The target was molybdenum cofactor cytidylyltransferase from Gammaproteobacteria, and the binder was a 70-residue minibinder. All structures and outcomes described here were computed, and none was confirmed by experiment.

Target sequence: MTSEHRPRVLVLVMAAGFSRRFGITDKRTAILADGRSLLAATLSQLSSPTGASYQLAVVIRPEDDVVALGIPEHLRVLRAPAAADGLGASIADAVRAVADDAAFADVDSLAIMLGDMPAIHADTLTALIDAASRGQIVRPRYRDQPGHPVLFGRDFWGELGGLSGDEGGRTLLKANADCLLYIDLDDGGVVADIDTPEQLAQLSH

Starting design: MRLFTVTVNVRMRITEGGEERELLERYELNILVPDGDEEAIRRVVEAYLRRYLRRRGFRYESVEILSIEE

Structure prediction before any mutation:
């Protein structure tokens, strides 16, 4: 019998500010060769079978159409009211919503996943989750380059809730360097960005 | 790979109380394909529309490509 225990890590896919970082109007809705949107392909790669070691939610703009974005019907959706202010504002909205939601009471670490980084290995998430705890910030590193996702233990959620504008948490990481644990991984996906249509196309392999 | 903005008119059907109705709606889509071949673009558009319209309770019928802009 499977355990009824809910996973202690929640992966948040940040999808509310996507278009500002990509050279098109809204790269979340770019349609790949198989007919899936970029966001849908990203979420598909992150979906786990029964017994997953993490919970999954997506963060979108208040006005977004979940069907047009290809978001699965059963996936938890968080809407960020201040999403227009930038990534930091979206993270802050999402973290406050999670902290206040009894459904996430057992969650003690958040993985902040950028919606344009679908090329990380499943083993990468496993390694990061294994190192996570409420008092740790966990970050992957590839060939000495710090990467994403960054996992924030619950002790740091107050600070995440204070992010504003386009802040991505860099100042928070500097302020808490003594709680920051790097995990060295052989996965270049943790440092990969999707900046061009060519890079976007790699999602349809 | 090349990114195209494609404007389409989409014909679809909905069943209400056992009766079918037709609708025509216009969409603007961003399509990523190796080249601007209209047939390749049509295949991607149709794959997306079948998924999208099904979730809205509509049945995809046909698409007319109005413009393709890079």
């Amino acid at each position: 019998m499977t355990s009824e225990h809910r996973p202690r890590v929640l992966v948040l896919v940040m999808a509310a500010g996507f278009s500002r970082r990509f050279g098109i109007t809204d790269k979340r809705t770019a349609i790949l060769a198989d007919g899936r949107s970029l966001l849908a392909a990203t979420l598909s790669q992150l979906s786990s079978p029964t017994g997953a070691s993490y919970q999954l939610a997506v963060v979108i703009r208040p006005e977004d159409d979940v069907v047009a974005l290809g978001i699965p019907e059963h996936l938890r959706v968080l809407r960020a009211p201040a999403a227009a202010d930038g990534l930091g504002a979206s993270i802050a909205d999402a973290v406050r919503a999670v902290a206040d939601d009894a459904a996430f009471a057992d969650v003690d670490s958040l993985a902040i996943m950028l919606g344009d980084m679908p090329a990380i290995h499943a083993d990468t998430l496993t390694a990061l989750i294994d190192a996570a705890s409420r008092g740790q910030i966990v970050r992957p590193r590839y060939r000495d380059q710090p990467g994403h996702p960054v996992l924030f233990g619950r002790d740091f959620w107050g600070e995440l809730g204070g992010l504003s504008g386009d802040e991505g948490g860099r100042t928070l990481l500097k302020a808490n360097a003594d709680c920051l644990l790097y995990i060295d991984l052989d996965d270049g996906g943790v440092v990969a960005d999707i900046d061009t249509p060519e890079q976007l196309a790699q999602l349809s392999h | 790979m090349r990114l195209f903005t494609v404007t389409v008119n989409v014909r679809m059907r909905i069943t209400e109380g056992g009766e079918e109705r037709e609708l025509l709606e216009r969409y603007e889509l961003n399509i990523l394909v190796p080249d601007g071949d209209e047939e390749a673009i049509r295949r991607v558009v149709e794959a997306y529309l079948r998924r999208y319209l099904r979730r809205r309770g509509f049945r995809y019928e046909s698409v007319e490509i109005l413009s393709i802009e890079e």

The binder's second strand lay along a target loop, with binder Asn30 and Leu32 hydrogen-bonded backbone to backbone with target Ile31. Binder Leu29 and Ile31 rested against that residue, while Met1, Leu3 and Leu32 met the target helix carrying Pro197, Leu200 and Ala201. The binder's helix, from Val44 to Arg55, stretched across target Ile31 to Gly35 and on to Val67, Ala68 and Ile71.

## Variant 1

With L29I, A47E, Y48R and Y52R, the binder was expected to bind far less tightly. No reliable placement emerged. Binder Tyr48 had covered target Ile31 and Gly35, and Tyr52 had covered target Val67 and Ala68. Charged arginines probably suited these nonpolar surfaces poorly, though no mutation was isolated.

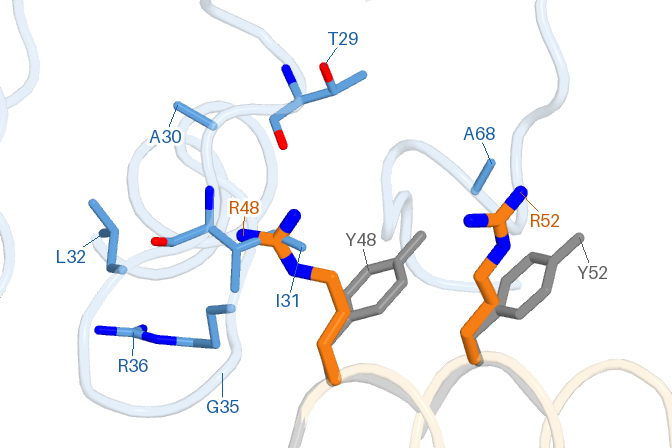
Y48R and Y52R on the earlier pose near target Ile31, Gly35 and Ala68, with old side chains gray, new ones orange and target residues blue. In every panel, a dashed line is a polar contact in that particular model; the text goes by what most predictions agree on, which may be fewer bonds.

## Variant 2

The M1L, N30H variant was predicted to be a better binder than the running best. Binder Leu1 added target Pro197 to its contact with Ala201, and His30 kept the backbone pairing while reaching target Thr25. These gains may have outweighed losses at binder Leu32, Val44 and Tyr48. Both mutations were carried forward.

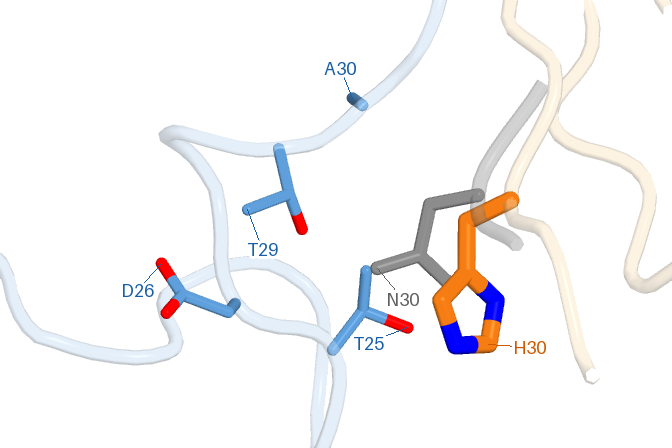
N30H beside target Thr25, Asp26, Thr29 and Ala30.

## Variant 3

I14V with A47I appeared beneficial to predicted binding, and both were kept. Binder position 14 stayed off the interface. Ala47 had only grazed target Asp34 and Gly35, whereas Ile47 settled against Gly35 as binder Tyr48 lost that contact. A larger nonpolar side chain plausibly fitted the backbone that glycine leaves exposed.

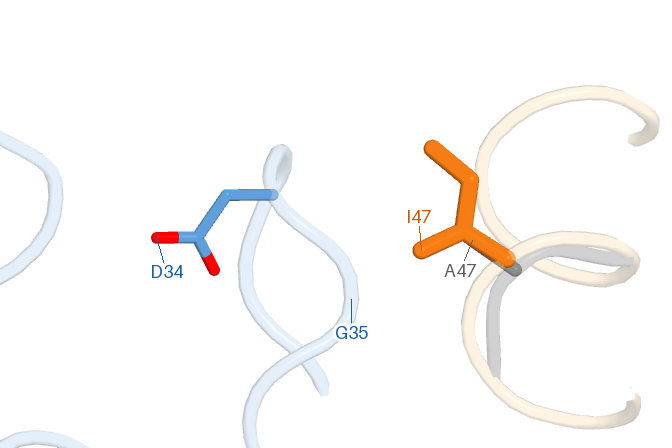
A47I beside target Asp34 and Gly35.

## Variant 4

I31Y and I47R presumably made the binder far inferior to the running best in modelled binding. Its position became uncertain. Tyrosine may have crowded the spot where binder Ile31 met target Ile31, or arginine may have spoiled the nonpolar cover over target Gly35.

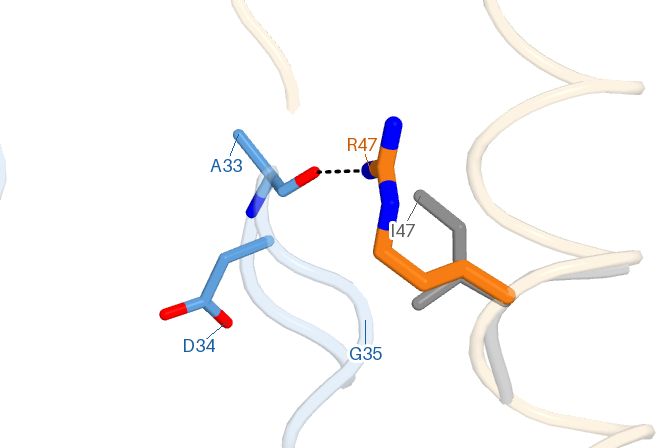
I47R near target Ala33, Asp34 and Gly35.

## Variant 5

Modelling suggested that I31V, I47V, R51K and R55Y greatly hindered recognition of the target. No dependable complex formed. The valines shortened the side chains facing target Ile31 and Gly35, while binder Arg51 and Arg55 had hydrogen-bonded to the backbones of target Gly35 and Ile71. Tyrosine could probably not copy the latter bond, but the causes were inseparable.

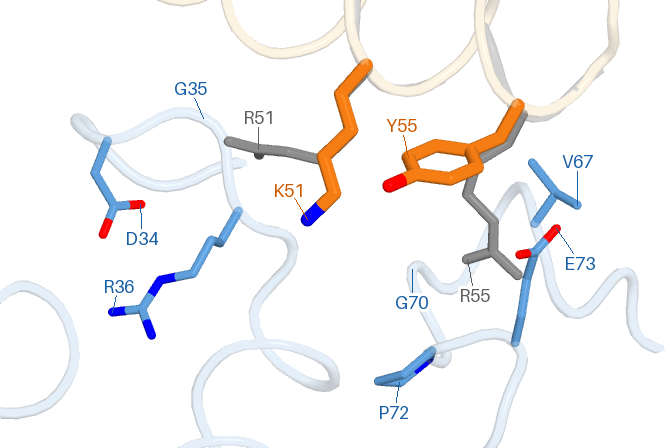
R55Y and R51K on the earlier pose near target Gly35, Val67 and Glu73.

## Variant 6

With L3I and H30M, the binder was expected to bind less tightly. Binder position 3 moved from target Ile24 to Pro197, and Met30 retained the backbone pairing while touching target Thr25 and Ala30. These contacts did not explain the decline.

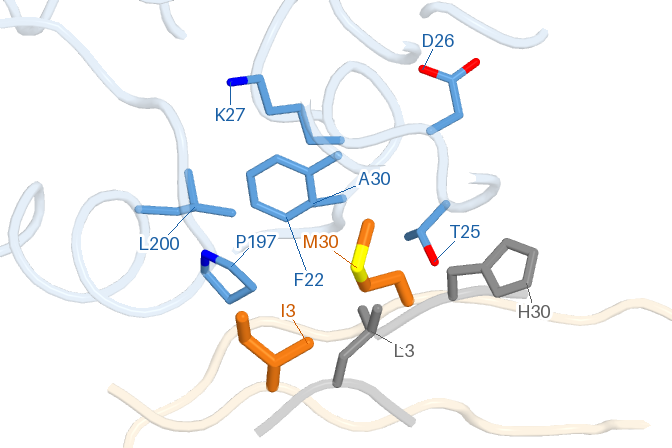
H30M and L3I near target Thr25, Ala30 and Pro197.

## Variant 7

The V33I, D35P, Y48H, R51E variant was a better predicted binder and became the running best. Binder Ile33 stayed on target Ala33, and Pro35 remained off the interface. His48 kept Tyr48's contact with target Ile31, added Gly35 and hydrogen-bonded to that glycine's backbone, while Glu51 gave up Arg51's bond there. The compact polar ring may have suited this loop, although all four mutations arrived together.

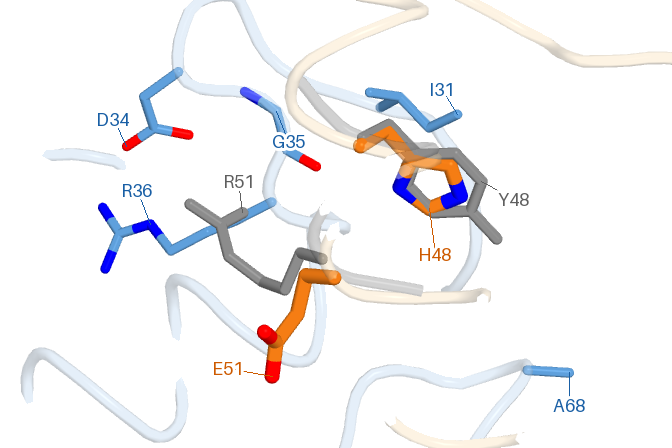
Y48H and R51E near target Ile31, Asp34 and Gly35.

## Variant 8

I31V with V44I appeared roughly inconsequential for predicted binding, and neither was kept. Binder Val31 only brushed target Ile31, while Ile44 lay on target Ala33 as valine had. Both sites seemed to tolerate a small change in aliphatic size.

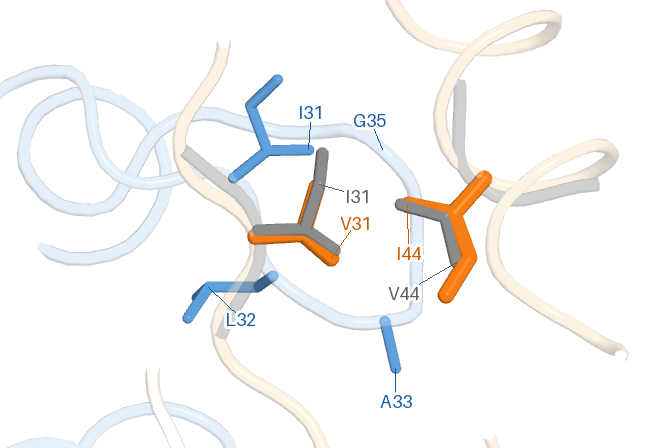
V44I and I31V near target Ile31 and Ala33.

## Variant 9

V44M, I47N, R54A and R55H presumably left the binder far inferior to the running best in computed binding. It could not be placed reliably. Binder Val44 and Ile47 had covered target Ala33 and Gly35, and Arg54 and Arg55 had formed salt bridges with target Glu73. Removing that charge pairing was one likely cause.

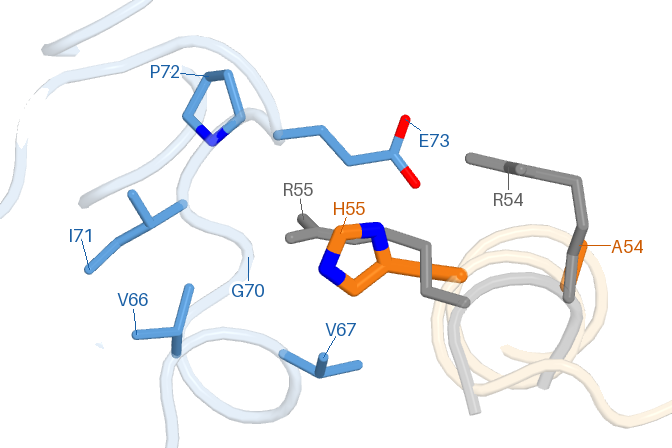
R55H and R54A on the earlier pose near target Val67, Ile71 and Glu73.

## Variant 10

Modelling suggested that I31V, A40R, V44I and Y52N hindered recognition of the target. I31V and V44I had been neutral together, which pointed to the other mutations. Binder Arg40 merely skimmed target Ala33. Asn52 hydrogen-bonded to the backbone of target Val67 but lost the ring's cover of Val67 and Ala68, probably a poor exchange.

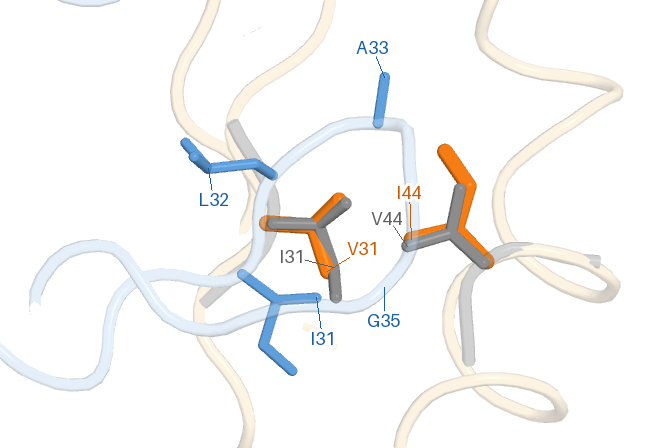
V44I and I31V beside target Ile31, Leu32 and Ala33.

## Variant 11

With H48T and R54N, the binder was expected to bind much less tightly. No trustworthy arrangement was found. Threonine was probably too short to replace binder His48 against target Ile31 and Gly35, and neutral asparagine could not supply Arg54's salt bridge to target Glu73.

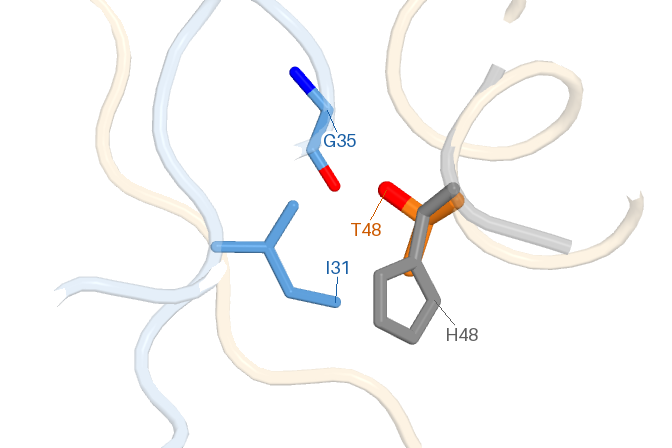
H48T on the earlier pose beside target Ile31 and Gly35.

## Variant 12

The N9D, Y27R variant was predicted to be about as good a binder as the running best, which was retained. Neither binder position held a lasting target contact before or after, which presumably explained why the new charges mattered little.

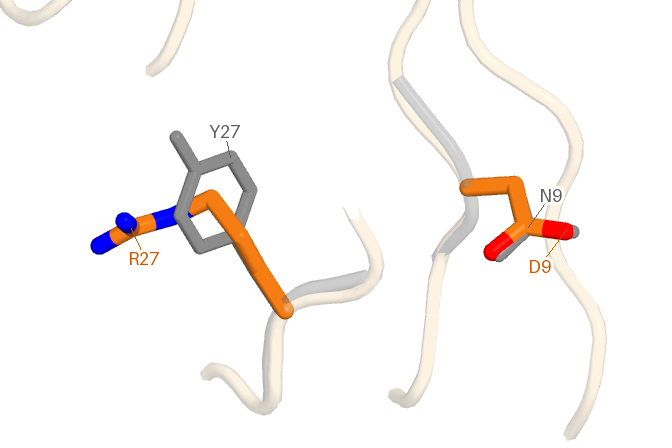
N9D and Y27R, with no target residue close enough to draw.

## Variant 13

I33N, R43Q, V44A and H48Q appeared highly detrimental to predicted binding. The binding geometry became unreliable. Binder Arg43 had been off the interface, but Ile33 and Val44 had both rested on target Ala33, and His48 on target Ile31 and Gly35. Smaller or more polar replacements likely left this loop poorly covered.

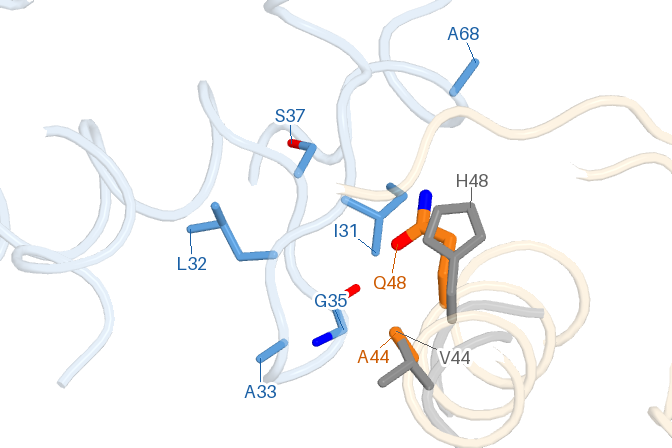
H48Q and V44A near target Ile31, Ala33 and Gly35.

## Variant 14

Y52F and R54P presumably made the binder far inferior to the running best in modelled binding. Binder Phe52 kept target Ala68, but both it and Arg55 lost target Val67. Pro54 gave up the salt bridge to target Glu73 and may have distorted the helix, so the missing tyrosine hydroxyl could not be singled out.

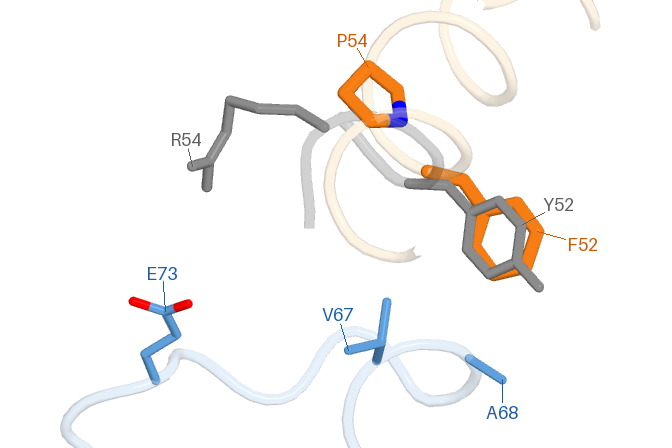
Y52F and R54P near target Val67, Ala68 and Glu73.

## Variant 15

Modelling suggested that R54K and R55L strongly hindered recognition of the target. Binder Lys54, although positive, held no persistent contact with target Glu73. Leu55 still lay on target Val67 but lost the Ile71 backbone bond and the Glu73 salt bridge. Arginine's reach and guanidinium group seemed important here.

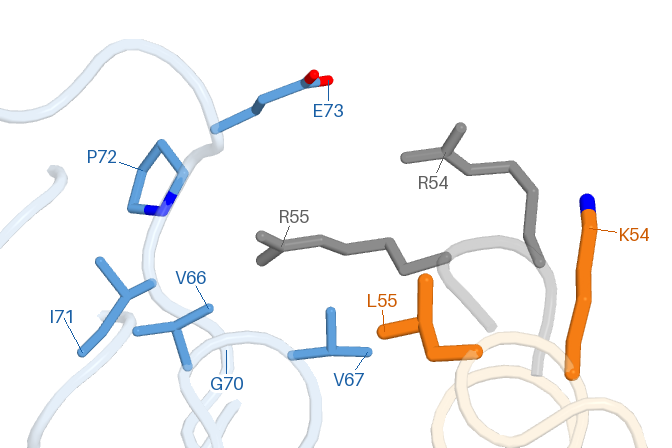
R55L and R54K near target Val67, Ile71 and Glu73.

## Variant 16

With I33L and R55L, the binder was expected to bind less tightly. Binder Leu33 stayed on target Ala33, though binder Leu32 lost target Leu32. Leu55 again kept only target Val67. The decline was milder than in variant 15, perhaps because binder Arg54 remained available to target Glu73.

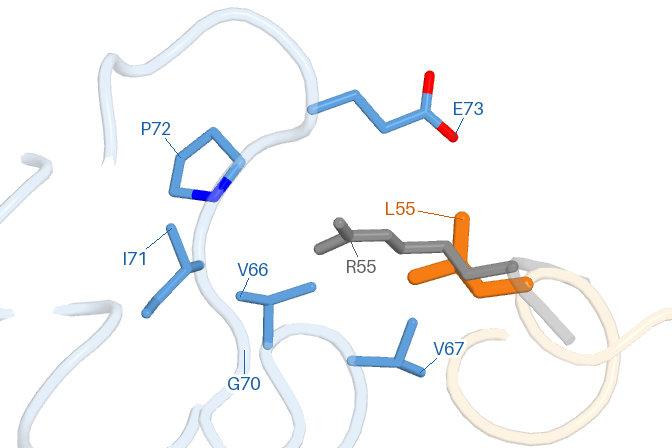
R55L beside target Val67, Ile71 and Glu73.

## Variant 17

The L24V, R43E, V44I, E61L variant was predicted to bind about as well as the running best and was not adopted. Binder positions 24, 43 and 61 stayed off the interface, and Ile44 preserved the contact with target Ala33. Binder Leu32 gained target Phe22 without evident benefit.

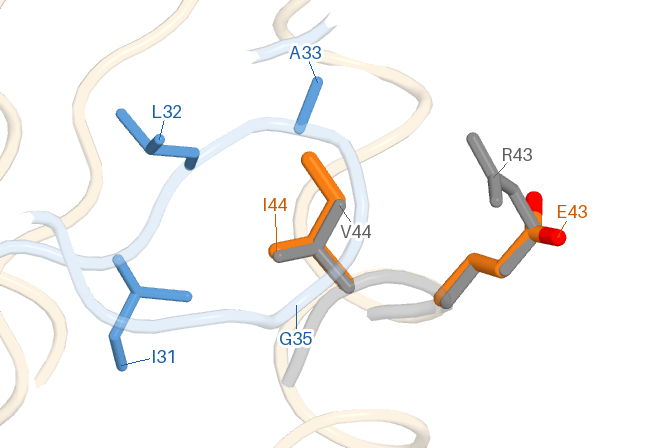
V44I and R43E near target Ile31, Ala33 and Gly35.

## The final design

Variant 7 was the best overall, carrying M1L, I14V, N30H, V33I, D35P, A47I, Y48H and R51E. It was predicted to bind far better than the start, with a confidently modelled interface.

Final sequence: LRLFTVTVNVRMRVTEGGEERELLERYELHILIPPGDEEAIRRVVEIHLREYLRRRGFRYESVEILSIEE

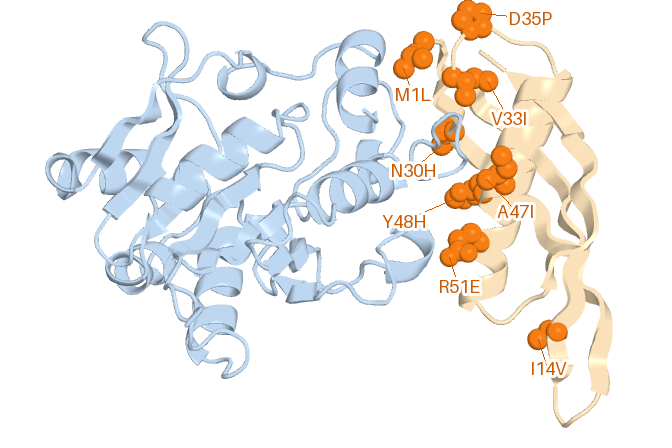
The final complex, with the target pale blue, the binder pale orange and side chains differing from the start as orange spheres.

The predictions favored a strand pairing with target Ile31 through the backbones of binder His30 and Leu32. Around it they favored aliphatic side chains at binder positions 29 and 31 for target Ile31, 33 and 44 for target Ala33, and 1 and 32 for the target's Leu200 and Ala201 patch. On the binder helix, they favored Ile47 and His48 over target Gly35, Tyr52 over target Val67 and Ala68, and arginines at 54 and 55 for target Glu73, with Arg55 also bonding to the target Ile71 backbone.

Because mutations came in groups, these preferences remained inferences. The changes to avoid, by these predictions, were charged or small polar residues at binder positions 47, 48 and 52, proline within the helix, and replacement of Arg54 or Arg55.